Researcher: The target is DNA-directed RNA polymerase subunit omega from Halobacteroidaceae, possibly just one domain of it: MLSYPGMNELVEKCGSAFSAVIVSAKRARKMNEGAESLLDEYRGTKDVSKALEEIIADKLRPVEKR

The starting binder is a nanobody: DVQLVESGGGLVQAGGSLRVSCAASGRTSSINAMGWFRQAPGKEREFVAAITLSDGSTYYADSVKGRFTISRDSAKNTVYLQMNSLKPEDTAVYYCAALRVGDLDDDGTIPFTDYWGQGTQVTVSS

This is the structural model for those sequences.
């Protein structure tokens, strides 16, 4: 679930809300499967929220490929 | 490598309904999500709706919740946007989008590729 205050920053880092949501969903599934956390501490408790925090902190960096 | 073709746009009276479709072709097996954006004259392109191909989760912009429904026919690699209770402010070019998301690299990057259709015009008359 994305909060309204964070959407503008996510769009800047991902290019769109669409990319932000889908990248974070894939990352959340990998975390649920045991992938290592990219931050020491998280505010959110759900994996999707954690994935978004990783994006905002520049530890998970979506990069557009052509 | 992925082509998106929209269809179904047109002119409709306020309060009416319209269904637009987007067919994906080419290398579609690794597409993670498909969705719709729209752009009205003089405005920035805005997100409308998306659906994940893994589990069918849907996402909607607040301006369309309760009126628009995104759905998918996995056998045909096609997504649909059912637009009900249309308003003049829904007038826009509707673009289909698809997203491929790769794996996380050692340096923290996660590659993604977006694909866009050419758009289909939806016009809602008052």
């Amino acid at each position: 679930m994305l909060s309204y205050p964070g959407m503008n920053e996510l769009v800047e880092k991902c290019g769109s809300a669409f990319s932000a949501v889908i990248v974070s969903a894939k990352r959340a599934r990998k975390m649920n499967e045991g992938a290592e956390s990219l931050l020491d501490e998280y505010r959110g408790t759900k994996d999707v929220s954690k994935a978004l925090e990783e994006i905002i902190a520049d530890k998970l960096r979506p990069v557009e490929k052509r | 490598d992925v082509q998106l073709v929209e269809s179904g746009g047109g002119l409709v009276q306020a309060g009416g309904s319209l269904r637009v479709s987007c067919a994906a072709s080419g290398r579609t097996s690794s597409i993670n999500a498909m969705g719709w954006f729209r752009q009205a004259p003089g405005k920035e392109r805005e997100f409308v709706a998306a659906i994940t191909l893994s589990d069918g989760s849907t996402y909607y912009a607040d301006s369309v919740k309760g009126r628009f429904t995104i759905s998918r026919d996995s056998a045909k690699n096609t997504v649909y946007l059912q637009m009900n209770s249309l308003k003049p402010e829904d007038t826009a070019v509707y673009y289909c989008a698809a997203l491929r998301v790769g794996d996380l690299d050692d340096d923290g990057t996660i590659p993604f590729t977006d694909y866009w259709g050419q758009g289909t015009q939806v016009t809602v008359s008052s």

With each chain numbered sequentially, how does it sit?

Modeller: Structures and binding effects here are all computed, not measured. The binder's Ala33, Phe37, Ala50, Ala97 and Leu99 surround the target's helical Phe18. Its CDR3 loop meets the target's Lys26, then pairs backbone to backbone with the target's strand around Arg61 and Val63. Each mutant is compared with the best design so far, the parent sequence.

Researcher: In CDR2, Ser54 hydrogen-bonds to the target's Arg29; in CDR3, Asp103 forms a salt bridge with its Lys26. What do Ser54→Tyr and Asp103→Trp do?

Modeller: Predicted affinity decreases sharply, and no reliable pose emerges. Replacing both polar partners of these basic residues with bulky rings may be responsible.

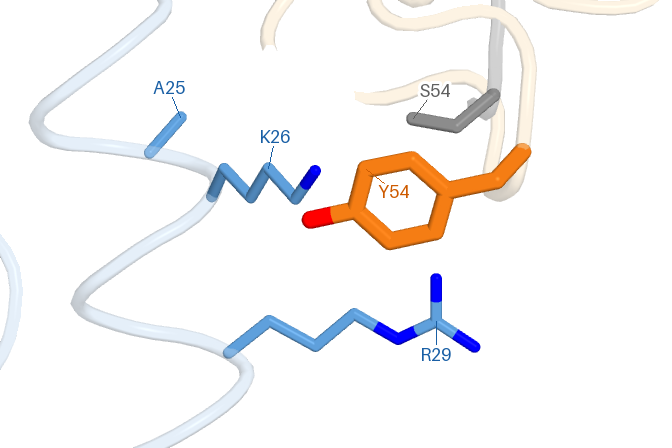
Ser54→Tyr near the target's Lys26 and Arg29, with the old side chain gray, the new one orange and target residues blue. The close-ups each come from a single predicted structure, whose polar contacts are dashed; the text counts only contacts that most of the models share.

Researcher: What about Met34→Phe in CDR1 and Pro111→Lys in CDR3? Met34 grazes the target's Phe18, and Pro111 rests against its Lys65.

Modeller: Predicted binding is reduced. Phe34 stays marginal, while Lys111 leaves the target's Lys65 and only brushes Val63. The binder's Thr113 also loses its hydrogen bond to Lys65. Repulsion between the lysines is plausible.

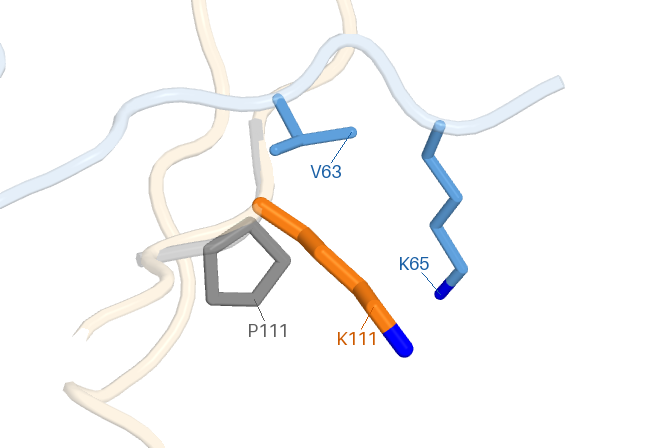
Pro111→Lys with the target's Val63 and Lys65.

Researcher: Take Thr52→Ile, Leu99→Ala and Asp103→Asn. Thr52 skims the target's Ile22, Leu99 covers its Phe18 and Ile22, and Asp103 pairs with its Lys26.

Modeller: The predicted effect is strongly negative, with no dependable pose. The mutant gives up both hydrophobic bulk and a complementary charge, and either could matter.

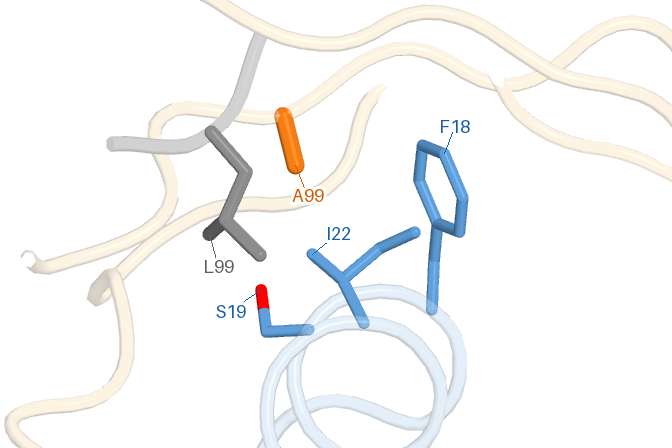
Leu99→Ala by the target's Phe18, Ser19 and Ile22.

Researcher: And Ala98→Glu, Ile110→Thr and Pro111→His, all in CDR3? Ala98 borders the target's Phe18, Ile110 lies against its Val23, Leu60 and Pro62, and Pro111 meets its Lys65.

Modeller: These are predicted to be very damaging, and the binder's placement becomes uncertain. Adding polarity beside hydrophobic surfaces is a likely cost.

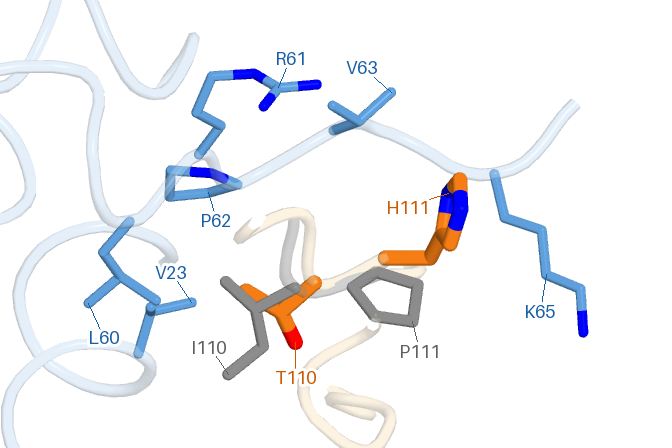
Ile110→Thr and Pro111→His near the target's Val23, Leu60, Pro62 and Lys65.

Researcher: Ala50 in CDR2 touches the target's Phe18, and Leu99 its Phe18 and Ile22. How do Ala50→Val and Leu99→Asn fare?

Modeller: Predicted affinity decreases. Both positions keep their partners, and the binder's Val101 and Asp114 even gain packing. Perhaps a polar amide suits this greasy patch poorly, or valine crowds it.

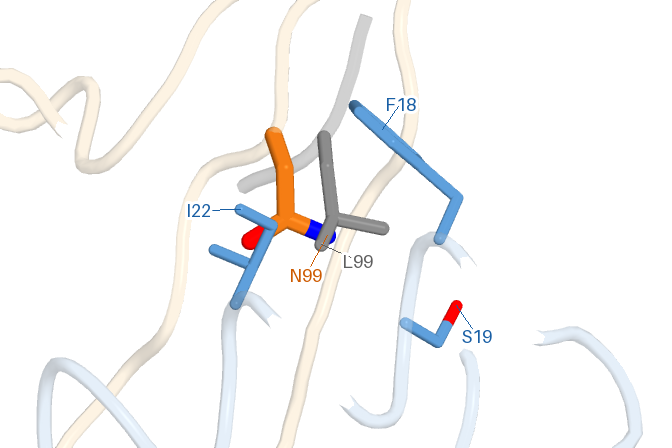
Leu99→Asn against the target's Phe18 and Ile22.

Researcher: Consider Ala97→Val and Gly102→Asp in CDR3. Ala97 contacts the target's Phe18, and Gly102's backbone hydrogen-bonds to its Lys26.

Modeller: The predicted effect is negative. Both contacts survive, and Asp102 adds a salt bridge to the target's Lys65, though the binder's Thr113 loses its bond there. A new salt bridge need not pay off; crowding or reduced loop flexibility might outweigh it.

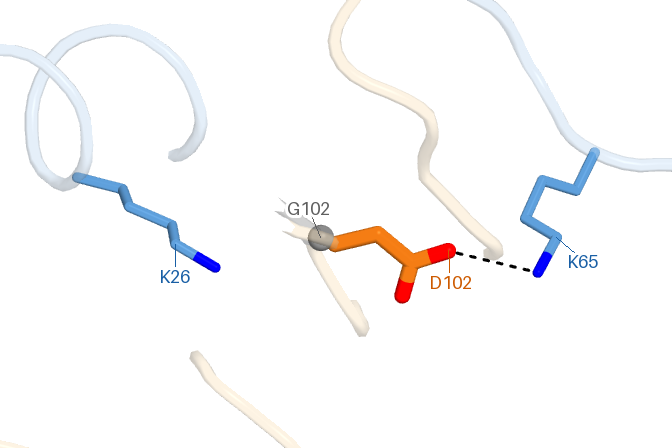
Gly102→Asp with the target's Lys26 and Lys65.

Researcher: What of Asn32→Gln, Ala98→Val and Leu104→Ile? The originals all touch the target lightly: Asn32 at Ile22 and Lys26, Ala98 at Phe18, and Leu104 at Arg27, Leu38 and Leu60.

Modeller: Together they are predicted to be damaging. Gln32 makes no lasting contact, Val98 stays marginal and Ile104 settles on the target's Leu60. The binder gains a salt bridge from Asp107 to Arg61 but loses the hydrogen bond from Ser54 to Arg29. These mixed changes offer no clear explanation.

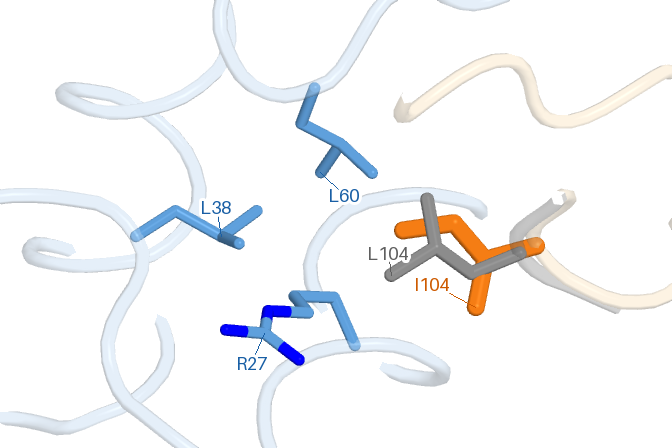
Leu104→Ile among the target's Arg27, Leu38 and Leu60.

Researcher: Suppose we combine Asn32→Glu, Tyr59→Leu and Thr109→Trp. Asn32 is peripheral, Tyr59 in CDR2 leans on the target's Val21, and Thr109 in CDR3 on its Arg61 and Val63.

Modeller: Predicted binding is greatly reduced, without a trustworthy pose. Tryptophan may be too large beside the paired strands, but the other swaps could contribute.

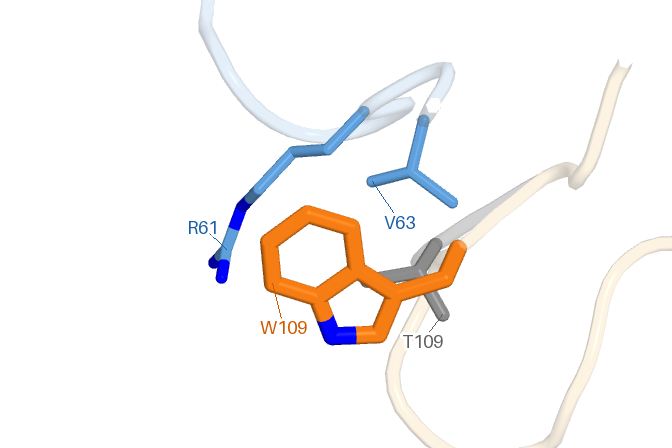
Thr109→Trp beside the target's Arg61 and Val63.

Researcher: How about Ala97→Ser and Ile110→Lys? Ala97 meets the target's Phe18, and Ile110 its Val23, Leu60 and Pro62.

Modeller: Predicted affinity decreases steeply, and the model cannot place the binder confidently. Both swaps make hydrophobic contacts polar, and burying lysine's charge would probably be especially costly.

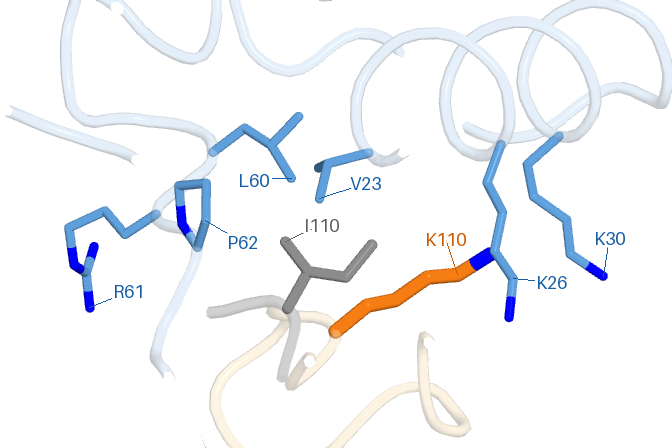
Ile110→Lys, overlaid on the parent's pose, near the target's Val23, Lys26, Leu60 and Pro62.

Researcher: Thr109 lies on the target's Arg61 and Val63, and Pro111 on its Lys65. What happens with Thr109→Val and Pro111→Glu?

Modeller: Predicted binding is improved, and this mutant becomes the parent sequence. Val109 keeps only the target's Val63, while Glu111 both packs against Lys65 and forms a salt bridge with it. Valine's preference for strands and the complementary charge could each help.

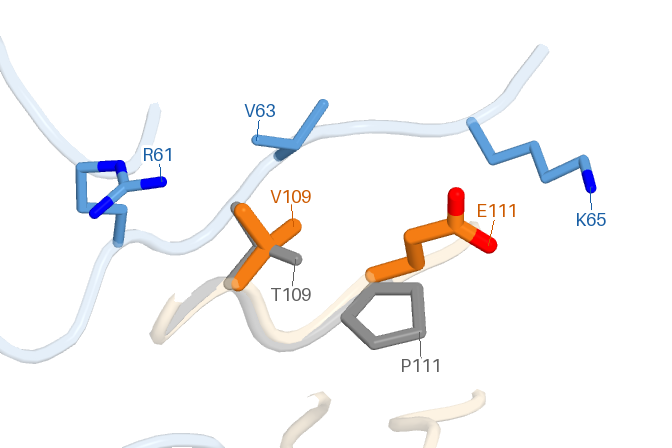
Thr109→Val and Pro111→Glu with the target's Arg61, Val63 and Lys65.

Researcher: What about Glu111→Lys and Phe112→Tyr? Glu111 pairs with the target's Lys65, and Phe112 nestles among its Ser19, Pro62, Val63 and Glu64.

Modeller: The pair is predicted to be severely damaging, leaving no credible pose. The charge reversal probably turns attraction into repulsion, consistent with the earlier Lys111 mutant, though tyrosine may share the blame.

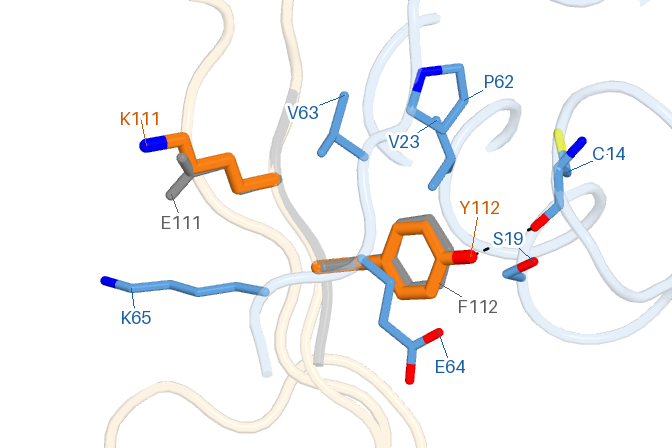
Glu111→Lys and Phe112→Tyr near the target's Ser19, Pro62, Val63 and Lys65.

Researcher: And Phe112→Tyr with Asn32→Ser and Ile110→Val? Phe112 and Ile110 lie along the target's strand, while Asn32 brushes its Ile22 and Lys26.

Modeller: Here the predicted effect is negative. Ser32 stays peripheral, and Tyr112 keeps its contacts while adding a hydrogen bond to the backbone of the target's Cys14. Val110 retains the strand pairing but loses the target's Leu60 and Pro62, which suggests isoleucine's extra carbon is useful.

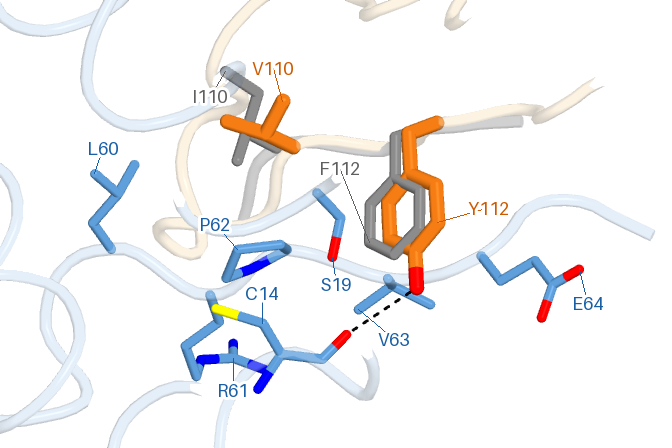
Phe112→Tyr and Ile110→Val with the target's Cys14, Leu60 and Pro62.

Researcher: Ala33 in CDR1 sits against the target's Phe18 and Ile22, and Ala98 just reaches its Phe18. What do Ala33→Ile and Ala98→Leu give?

Modeller: A large decrease in predicted affinity, with no settled pose. There may be too little room around the target's ring for these larger side chains.

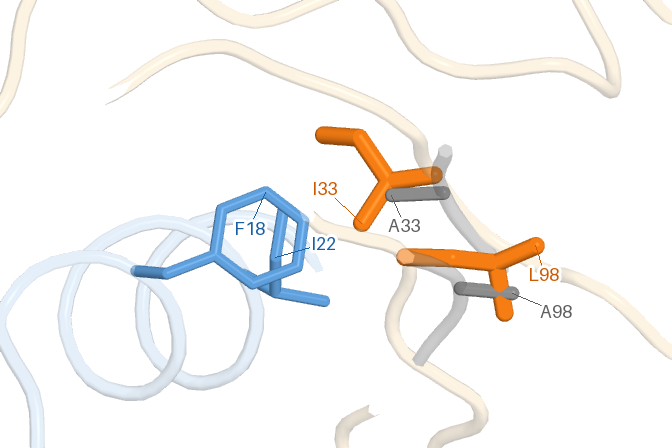
Ala33→Ile and Ala98→Leu near the target's Phe18 and Ile22.

Researcher: Take Asp103→Tyr and Leu104→Val. Asp103 bridges to the target's Lys26, and Leu104 skims its Arg27, Leu38 and Leu60.

Modeller: Predicted binding is heavily reduced, and the pose is unresolved. Tryptophan, asparagine and tyrosine at binder position 103 all accompany large losses, pointing to the salt bridge, although none appears alone.

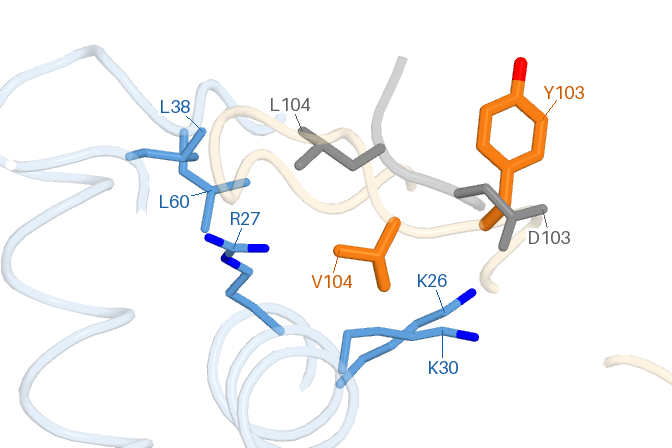
Asp103→Tyr and Leu104→Val, overlaid on the parent's pose, near the target's Lys26, Arg27, Leu38 and Leu60.

Researcher: What about Phe112→Leu and Asp114→Phe? Phe112 contacts the target's Ser19 and strand, while Asp114, late in CDR3, sits near its likewise negative Glu64.

Modeller: These are predicted to be advantageous, and both enter the parent sequence. Leu112 keeps the backbone pairing and packs against the target's Val23, Pro62 and Val63, while Phe114 rests on Glu64. The binder's framework gains contacts, although Ile110 loses some packing and Glu111 its salt bridge. Relieving charge repulsion is a plausible reason, but leucine may also fit better.

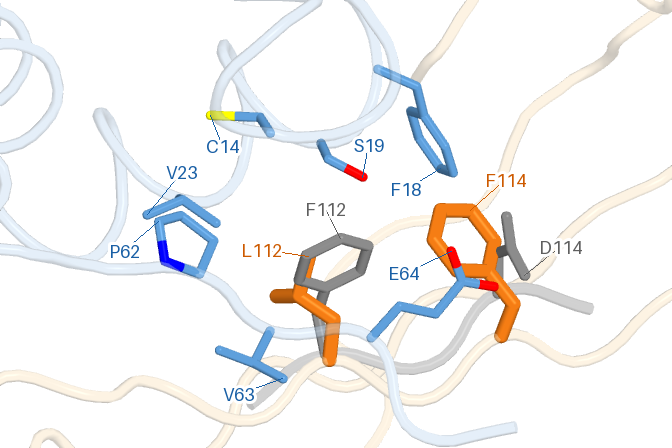
Phe112→Leu and Asp114→Phe with the target's Val23, Pro62, Val63 and Glu64.

Researcher: Consider Thr52→Ser, Val101→Leu and Ile110→Thr. Thr52 grazes the target's Ile22, Val101 contacts its Val23 and Lys26, and Ile110 now packs against its Leu60.

Modeller: The predicted effect is sharply negative, and no convincing pose remains. Threonine again weakens the hydrophobic character of binder position 110, a likely contributor, and Leu101 may fit the helix poorly.

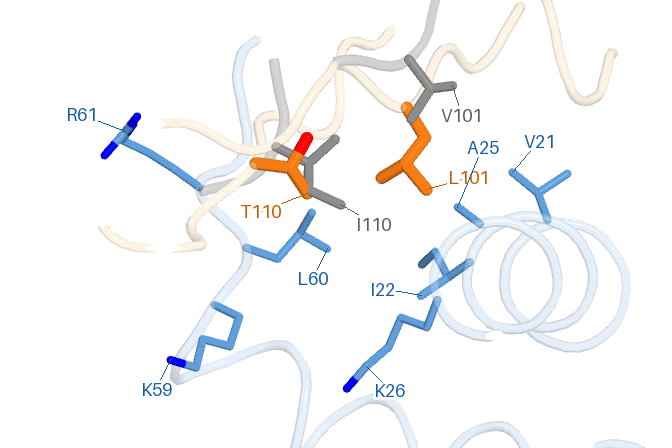
Ile110→Thr and Val101→Leu near the target's Ile22, Lys26 and Leu60.

Researcher: How do Gly35→Ala, Tyr59→Met and Arg100→Lys fare? Gly35 in CDR1 hardly reaches the target's Phe18, Tyr59 touches its Val21, and Arg100 has no stable contact.

Modeller: Predicted affinity increases, so the parent sequence takes all three. Ala35 now packs against the target's Phe18, and Met59 spans Ala17, Phe18 and Val21. Lys100 still has no steady partner, and the recently gained framework contacts lapse. An added methyl and a long, flexible side chain probably enclose Phe18 more snugly.

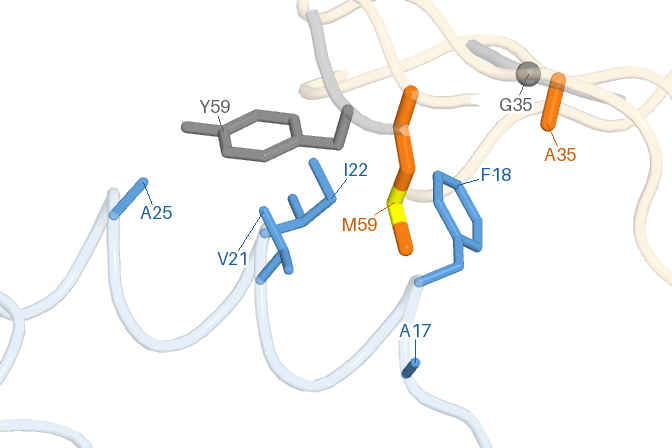
Tyr59→Met and Gly35→Ala around the target's Ala17, Phe18 and Val21.

Researcher: And Val101→Ile with Glu111→Pro? Val101 lies against the target's Ile22, Val23 and Lys26, and Glu111 against its Lys65.

Modeller: Predicted binding is reduced. Both positions keep their partners, but the binder's Leu112 loses the target's Val23. Isoleucine may crowd that spot, or glutamate may suit Lys65 better even without a salt bridge.

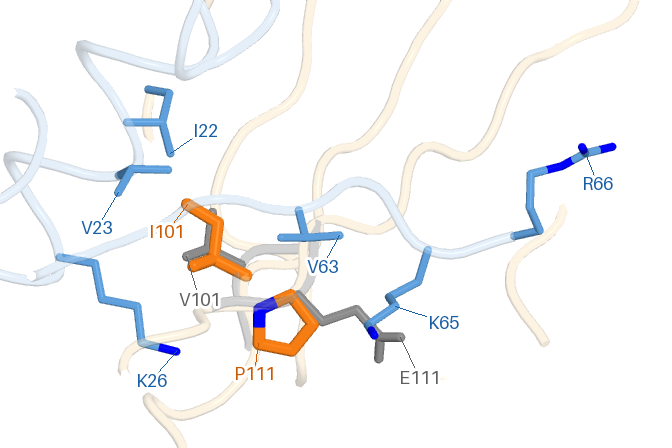
Val101→Ile and Glu111→Pro with the target's Ile22, Val23, Lys26 and Lys65.

Researcher: Which design is best overall?

Modeller: The one carrying Gly35→Ala, Tyr59→Met, Arg100→Lys, Thr109→Val, Pro111→Glu, Phe112→Leu and Asp114→Phe. Its modelled interface is confident, and predicted binding is greatly improved over the start.

Its sequence is: DVQLVESGGGLVQAGGSLRVSCAASGRTSSINAMAWFRQAPGKEREFVAAITLSDGSTMYADSVKGRFTISRDSAKNTVYLQMNSLKPEDTAVYYCAALKVGDLDDDGVIELTFYWGQGTQVTVSS

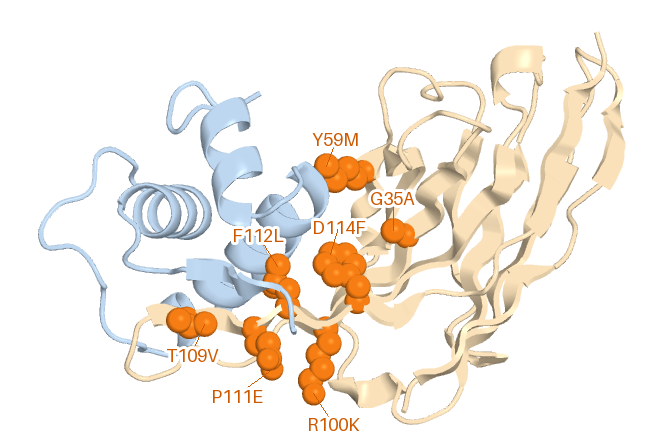
The final complex, with the target pale blue, the binder pale orange and changed side chains as orange spheres.

Researcher: What does this target want from a binder?

Modeller: The predictions favor a close hydrophobic fit around the target's Phe18 and Ile22, with small alanines at binder positions 33, 35 and 50, plus Met59, Leu99 and Val101. They favor an acidic Asp103 facing the target's Lys26. Along the target's strand, they favor backbone pairing supported by the binder's nonpolar Val109, Ile110 and Leu112, with Glu111 beside the target's Lys65 and uncharged Phe114 beside its Glu64.

Since the swaps come in groups, individual roles remain inferences. With that caution, the predictions argue against enlarging the binder's alanines around Phe18, shrinking positions 99 and 110 or making them polar, removing the charge at 103, and placing lysine at 111.